Target, a peptidoglycan binding-like domain-containing protein from Azospirillum: MNRRLLPALTGAMLCGSLLLATPAFAACETDNLPDEMRLAFISGAQEALNEHGFNAGPVDGKMGSRTRTAIRSYQRAAKLPVDGCATQGLLDHLNFSQPKIYGPGKRR

Starting binder, a nanobody (VHH): QVQLVESGGGVVQPGRSLRLSCAASGFTLGDYSSGWYRQAPGKQRELVASINSGGGSTNYADSVKGRFTISRDNSKNTMYLQMNSLKPEDTAVYYCATIIYRRGYVKLYWGQGTQVTVSS

Modelled complex:
Amino acid sequence: MNRRLLPALTGAMLCGSLLLATPAFAACETDNLPDEMRLAFISGAQEALNEHGFNAGPVDGKMGSRTRTAIRSYQRAAKLPVDGCATQGLLDHLNFSQPKIYGPGKRR
Amino acid sequence: QVQLVESGGGVVQPGRSLRLSCAASGFTLGDYSSGWYRQAPGKQRELVASINSGGGSTNYADSVKGRFTISRDNSKNTMYLQMNSLKPEDTAVYYCATIIYRRGYVKLYWGQGTQVTVSS
């Protein structure tokens, strides 16, 4: 009755290669927003992250490495999916969650 | 309190036209950037058309340029999408969206969506 003798062996070898090809092109849903809307989300995330001590860099609406790193640091601390995206869910969590989560640059 | 309500969807034959409406309440639509999006089954939501907060700039997806027109009537607090020369690939749920920001607060609002089906 054991019909699945070899599936685990073949699947394990191929997964590593596919993961490297895929994550580099994953887009945030907010990437499809018009420039003005996307700028508002990124700026809002930068402002809120900085206020919480996560050092997102200047509030300029540009998704640079500093902003993305700050987003990921907050997401880890908040136990959210760590995707580096300035989404509505991220902004809602930053602004309204309790208790507030602060980064190493903030003590209250 | 902020609400967006789409209407005007339906089933039409290829080559026909539809006009979608997005009625806004709880805020002034013309103060913010707004747009129309669509999502077909199994696909990601995509931008169709947008209009900036000042109303002086519009953008369109390449697939709809020359066929679709976004507009806004501030006296009715309503945004429109005129869809001409409809094709089967235009079949999707169409959503309106507006980004609202105030001090310390940024939120993207979506309507509930209206179905557009273009079939022979």

The site is mostly helical. It includes the target's hydrophobic Leu33, Pro34, Met37, Ala40, Phe41, Leu91 and Phe96, acidic Glu36, Glu47 and Glu51, and polar Gln88 and Asn95. The starting binder meets it mainly through CDR3, with help from CDR1, CDR2 and the framework. Numbering is sequential along each chain, not an antibody scheme. All structures and binding outcomes here are computed, and none is measured.

## Design 1

With S53E+V106K+L108I, predicted binding is weaker than at the start. Binder Ser53 originally hydrogen-bonds to target Glu36, and binder Val106 rests against target Ala40, Phe41 and Leu91. The variant cannot be placed reliably, but an acid beside an acid and a lysine in a hydrophobic patch are both plausible costs.

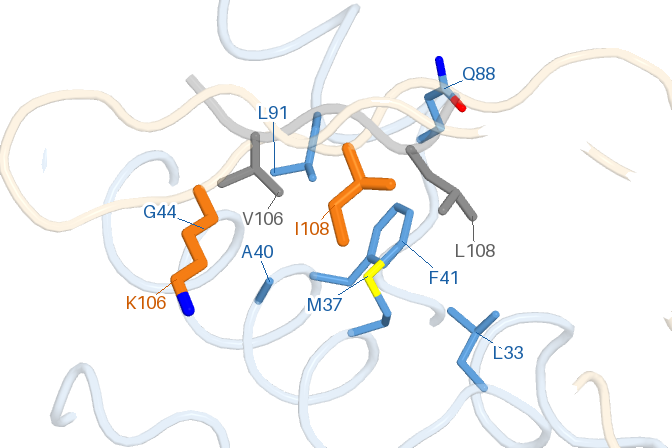
V106K and L108I near target Ala40, Phe41 and Leu91, with old side chains gray, new ones orange and target residues blue. Only one of the repeated predictions is pictured each time, with dashes for its possible hydrogen bonds; the text follows the consensus of the predictions, so the two can differ.

## Design 2

Predicted affinity falls with S33A+N52Y+L108W. Binder Leu108 starts against target Leu33 and Phe41, while binder Asn52 grazes target Glu36. Two large aromatics may crowd these spots, though the new contacts are uncertain.

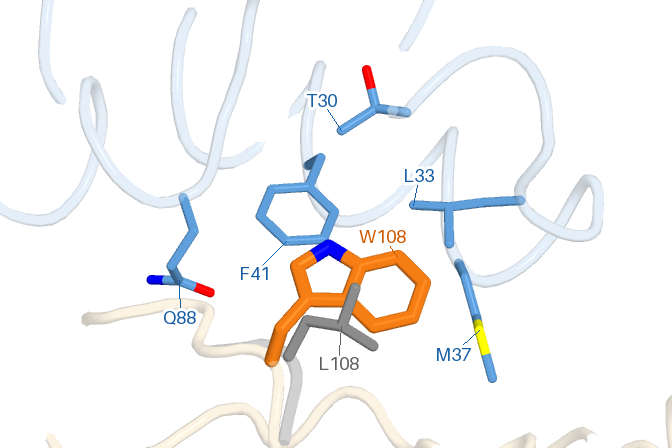
L108W laid onto the earlier pose, near target Leu33, Met37 and Phe41.

## Design 3

S33D+G104K+K107Q makes predicted binding much stronger, and all three mutations are carried forward. Binder Gly104 only brushes target Asn95, whereas lysine lies along target Glu47, Ala48, Glu51 and Asn95, making a salt bridge to Glu51 and a backbone hydrogen bond to Asn95. Its long, positively charged side chain suits this acidic stretch.

Binder Arg103 now meets target Glu47, binder Gln107 hydrogen-bonds to target Asp92, and binder Asp33 loses serine's contacts. This design alone cannot divide the credit.

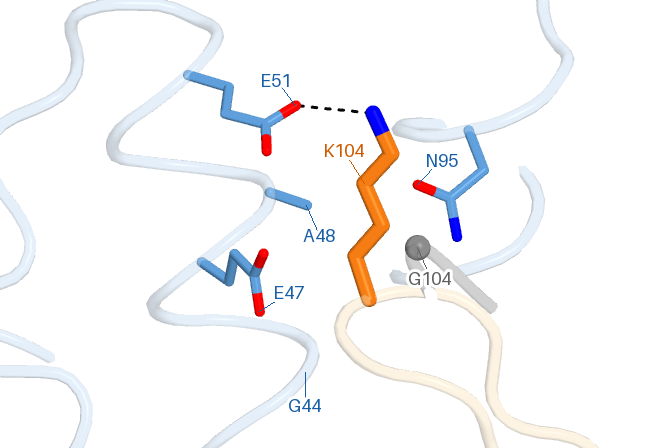
G104K beside target Glu47, Ala48, Glu51 and Asn95.

## Design 4

I99E+R103V+V106I is computed to be highly unfavorable against the best design so far. It removes the binder arginine that pairs with target Glu47 and puts a charge where binder Ile99 touches target Met37. Either could hurt, but there is no dependable model of the new complex.

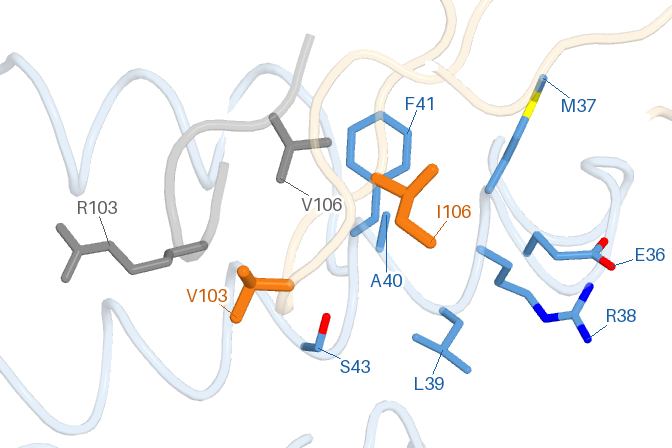
V106I and R103V laid onto the earlier pose, with target Met37, Ala40 and Phe41.

## Design 5

Predicted affinity decreases sharply with I99W+K104Y+Q107S. Tyrosine cannot reproduce the salt bridge from binder Lys104 to target Glu51, and serine may be too short to reach target Asp92. Both are inferences from the old contacts, since the new arrangement is unresolved.

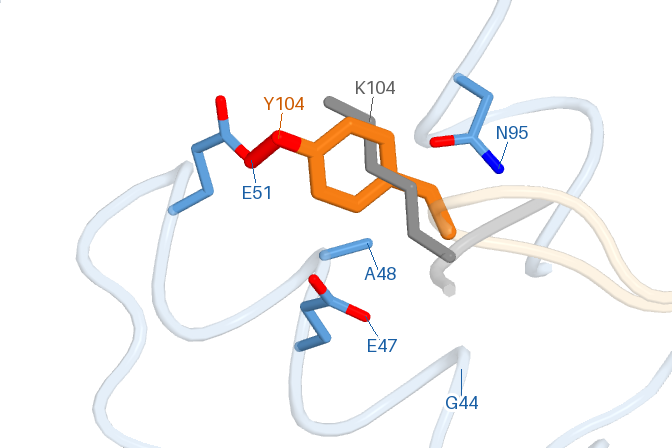
K104Y near target Glu47, Glu51 and Asn95.

## Design 6

For I99H+Y105R, predicted binding is much weaker. Binder Ile99 lies against target Met37, and binder Tyr105 against target Asn95 and Phe96. More polar replacements may suit these largely nonpolar contacts poorly, although where they settle is unclear.

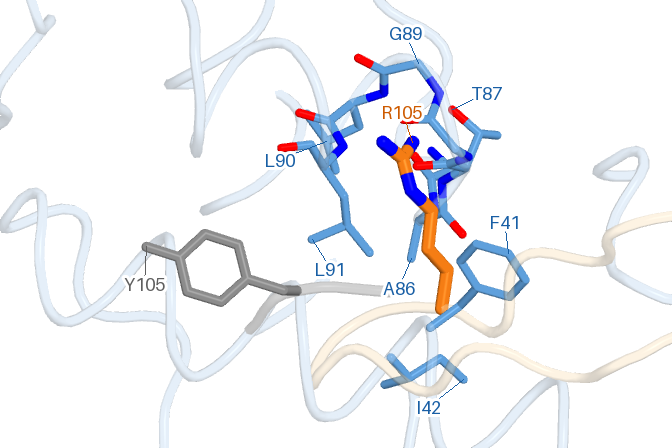
Y105R laid onto the earlier pose, with target Phe41, Gln88 and Leu91.

## Design 7

Q107L alone makes predicted affinity fall steeply. Leucine cannot form the side-chain hydrogen bond that binder Gln107 makes to target Asp92. No reliable pose emerges, but the result suggests that this position, next to a target acid, prefers a polar side chain.

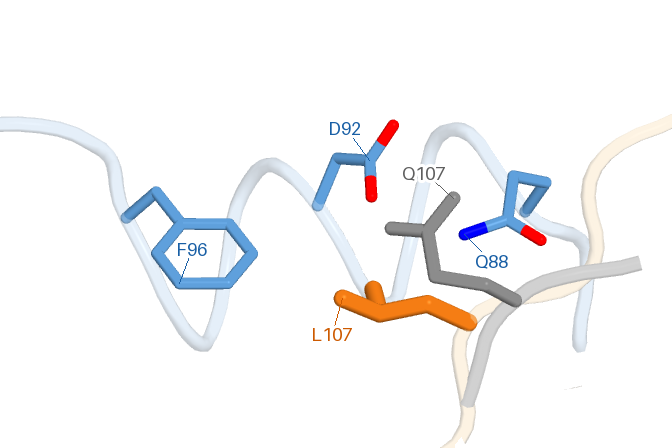
Q107L near target Gln88, Asp92 and Phe96.

## Design 8

G35W+A97F+I99L is computed to be unfavorable. Binder Trp35 gains contact with target Glu36 and Met37, and binder Phe97 presses against that methionine. However, binder Leu99 loses isoleucine's contact there, binder Leu47 leaves target Pro34, and hydrogen bonds to target Asn32 and Gln88 disappear. The added bulk seems to disturb the fit elsewhere.

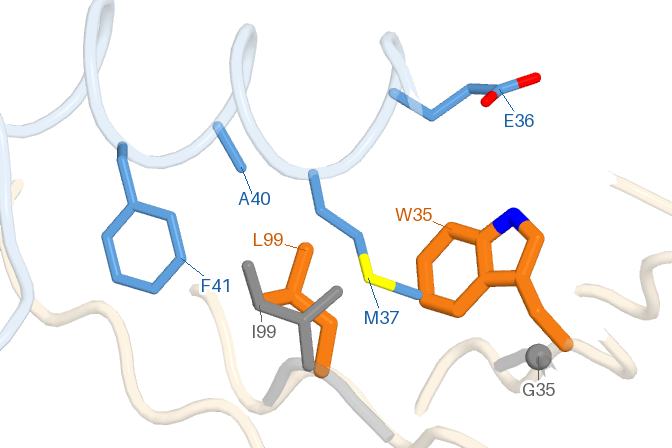
I99L and G35W beside target Glu36, Met37 and Ala40.

## Design 9

Predicted binding is far weaker with Q107L+L108Y. Binder Leu108 sits among target Leu33, Met37 and Phe41, but the tyrosine's placement is uncertain. Because Q107L is already costly alone, the result says little about tyrosine.

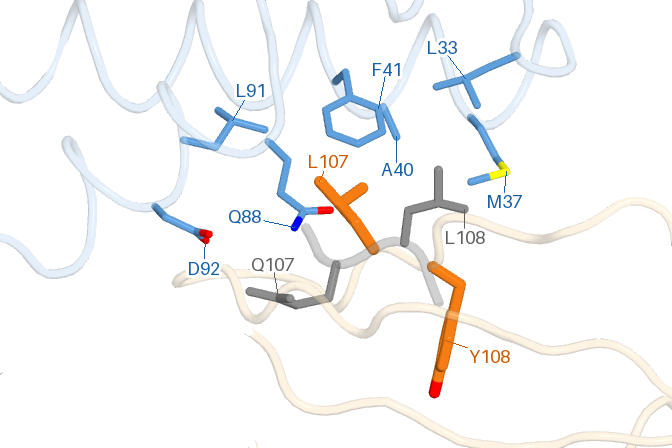
L108Y and Q107L near target Leu33, Phe41, Gln88 and Asp92.

## Design 10

With D33T+Y105I+L108F, predicted affinity decreases greatly. Binder Asp33 has no stable contact to lose, so suspicion falls on removing the aromatic ring beside target Phe96 and adding one beside target Phe41. The modelled complex is too uncertain to separate these effects.

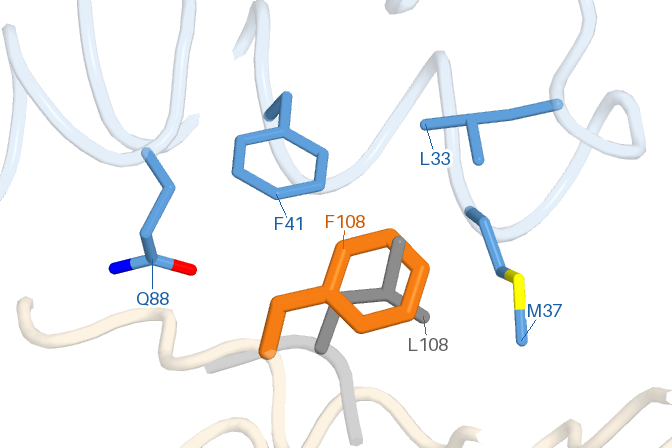
L108F near target Leu33, Met37 and Phe41.

## Design 11

I99W+Y101S+Y105N is computed to be very unfavorable. It shrinks the binder tyrosines that cover target Ala40 and Phe96 and enlarges the residue facing target Met37. Lost packing and crowding are both possible, with no trustworthy structure to decide between them.

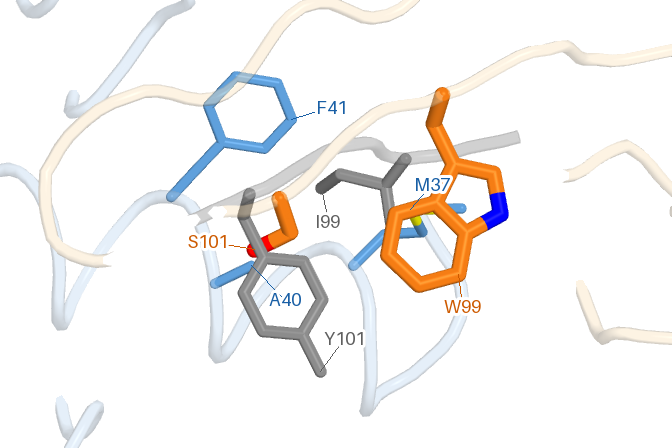
I99W and Y101S near target Met37, Ala40 and Phe41.

## Design 12

Predicted affinity rises with D33A+Q107K, and both mutations are kept. Binder Ala33 fits against target Glu36 and Met37, where aspartate has no lasting contact, and binder Ser53 and Tyr101 gain hydrogen bonds to that glutamate. Relief of repulsion between acids could explain this.

The restored binder Lys107 only skims target Gln88 and Asp92, so glutamine's hydrogen bond appears dispensable here. Neither mutation is tested alone.

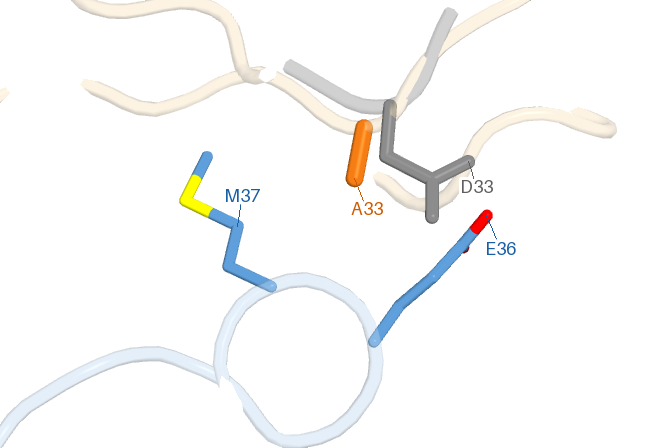
D33A beside target Glu36 and Met37.

## Design 13

S34A+K104G+L108D leaves predicted binding much weaker than in the best design so far. The binder loses the lysine that pairs with target Glu51, and a charge replaces the leucine against target Phe41. Both look costly, though the new contacts cannot be established.

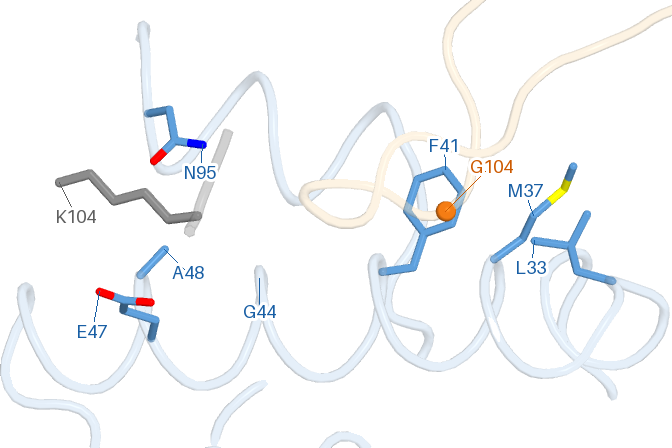
K104G laid onto the earlier pose, with target Gly44, Glu47, Ala48 and Asn95.

## Design 14

Predicted affinity falls sharply with I100R+K104G+K107T. Binder Ile100 and Lys107 have little or no contact beforehand, so losing binder Lys104 from target Glu47 and Glu51 is the simplest explanation. With the pose unresolved, the other mutations may also contribute.

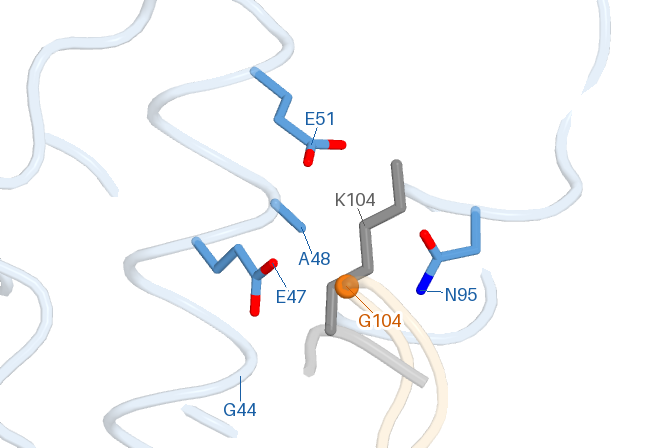
K104G near target Glu47, Glu51 and Asn95.

## Design 15

S50G is computed to be strongly unfavorable. Binder Ser50, in CDR2, touches target Pro34, and glycine loses that contact. The penalty is large for so small a change, and the contacts may not fully explain it. Extra backbone flexibility could play a part.

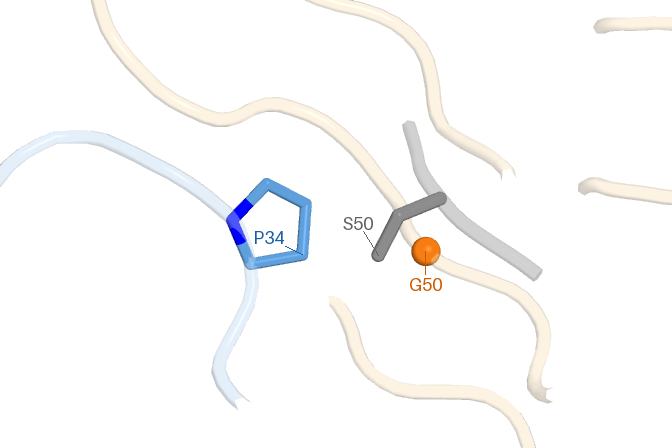
S50G beside target Pro34.

## Design 16

With S50F, predicted affinity increases, and the mutation is kept. Binder Phe50 covers target Pro34 and extends to target Met37, which binder Ala33 gives up. Binder Leu108 also regains target Leu33. The progression from glycine through serine to phenylalanine suggests that this position benefits from covering more of the nonpolar surface.

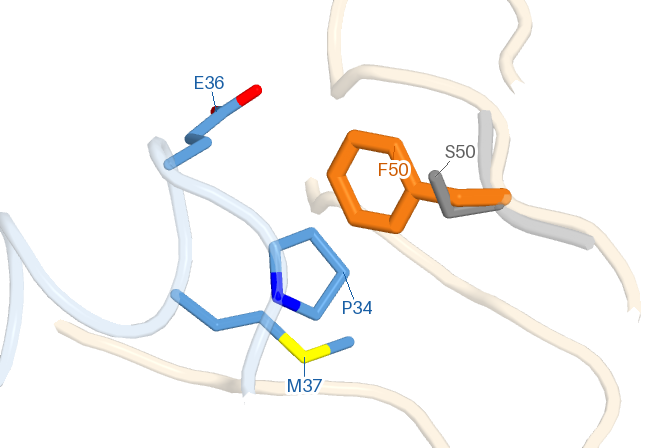
S50F beside target Pro34, Glu36 and Met37.

## Design 17

K104G alone makes predicted binding much weaker. Glycine merely brushes target Glu47 and Asn95, losing the salt bridge to target Glu51 and the backbone hydrogen bond to target Asn95. Binder Arg103 also loses its salt bridge to target Glu47. This isolates the lysine's importance and suggests that it helps position its neighbor.

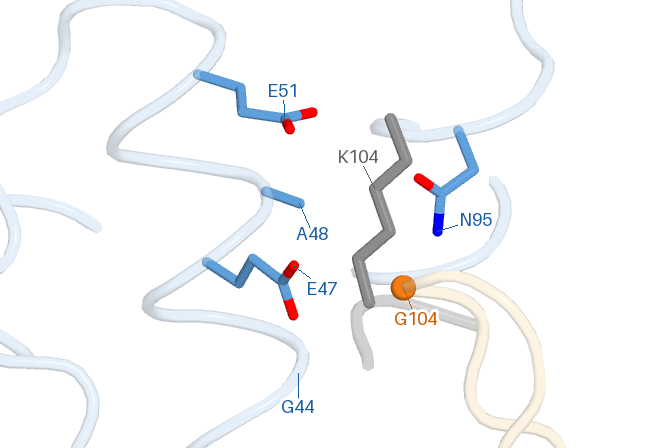
K104G with target Glu47, Ala48, Glu51 and Asn95.

## The final design and the target's preferences

The best design overall is design 16: QVQLVESGGGVVQPGRSLRLSCAASGFTLGDYASGWYRQAPGKQRELVAFINSGGGSTNYADSVKGRFTISRDNSKNTMYLQMNSLKPEDTAVYYCATIIYRRKYVKLYWGQGTQVTVSS

It differs from the start by S33A+S50F+G104K. Its predicted binding is much stronger, and its interface is modelled with confidence.

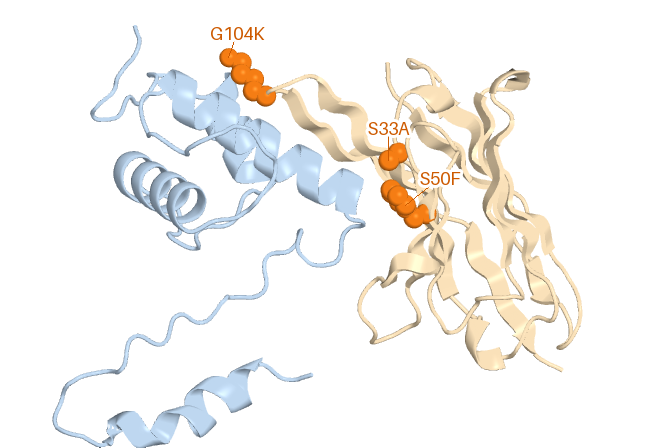
The whole final complex, with the target pale blue, the binder pale orange and the side chains changed by S33A+S50F+G104K as orange spheres.

The predictions favor a hydrophobic center flanked by matched polar contacts. Single mutations give the firmest support for binder Lys104 facing target Glu51, binder Phe50 over target Pro34 and Met37, and a polar residue instead of leucine at binder position 107.

The remaining advice rests on contacts and combined mutations. The models favor keeping binder Arg103 at target Glu47, aromatic binder Tyr105 at target Phe96, and aliphatic binder Ile99, Val106 and Leu108 around target Phe41, with the backbone hydrogen bonds to target Gln88 intact. Near target Glu36, they favor a small, neutral residue at binder position 33 and hydrogen bonds from binder Ser53 and Tyr101. They argue against acids near that glutamate, charge or extra bulk in the hydrophobic center of CDR3, and glycine at binder positions 50 and 104.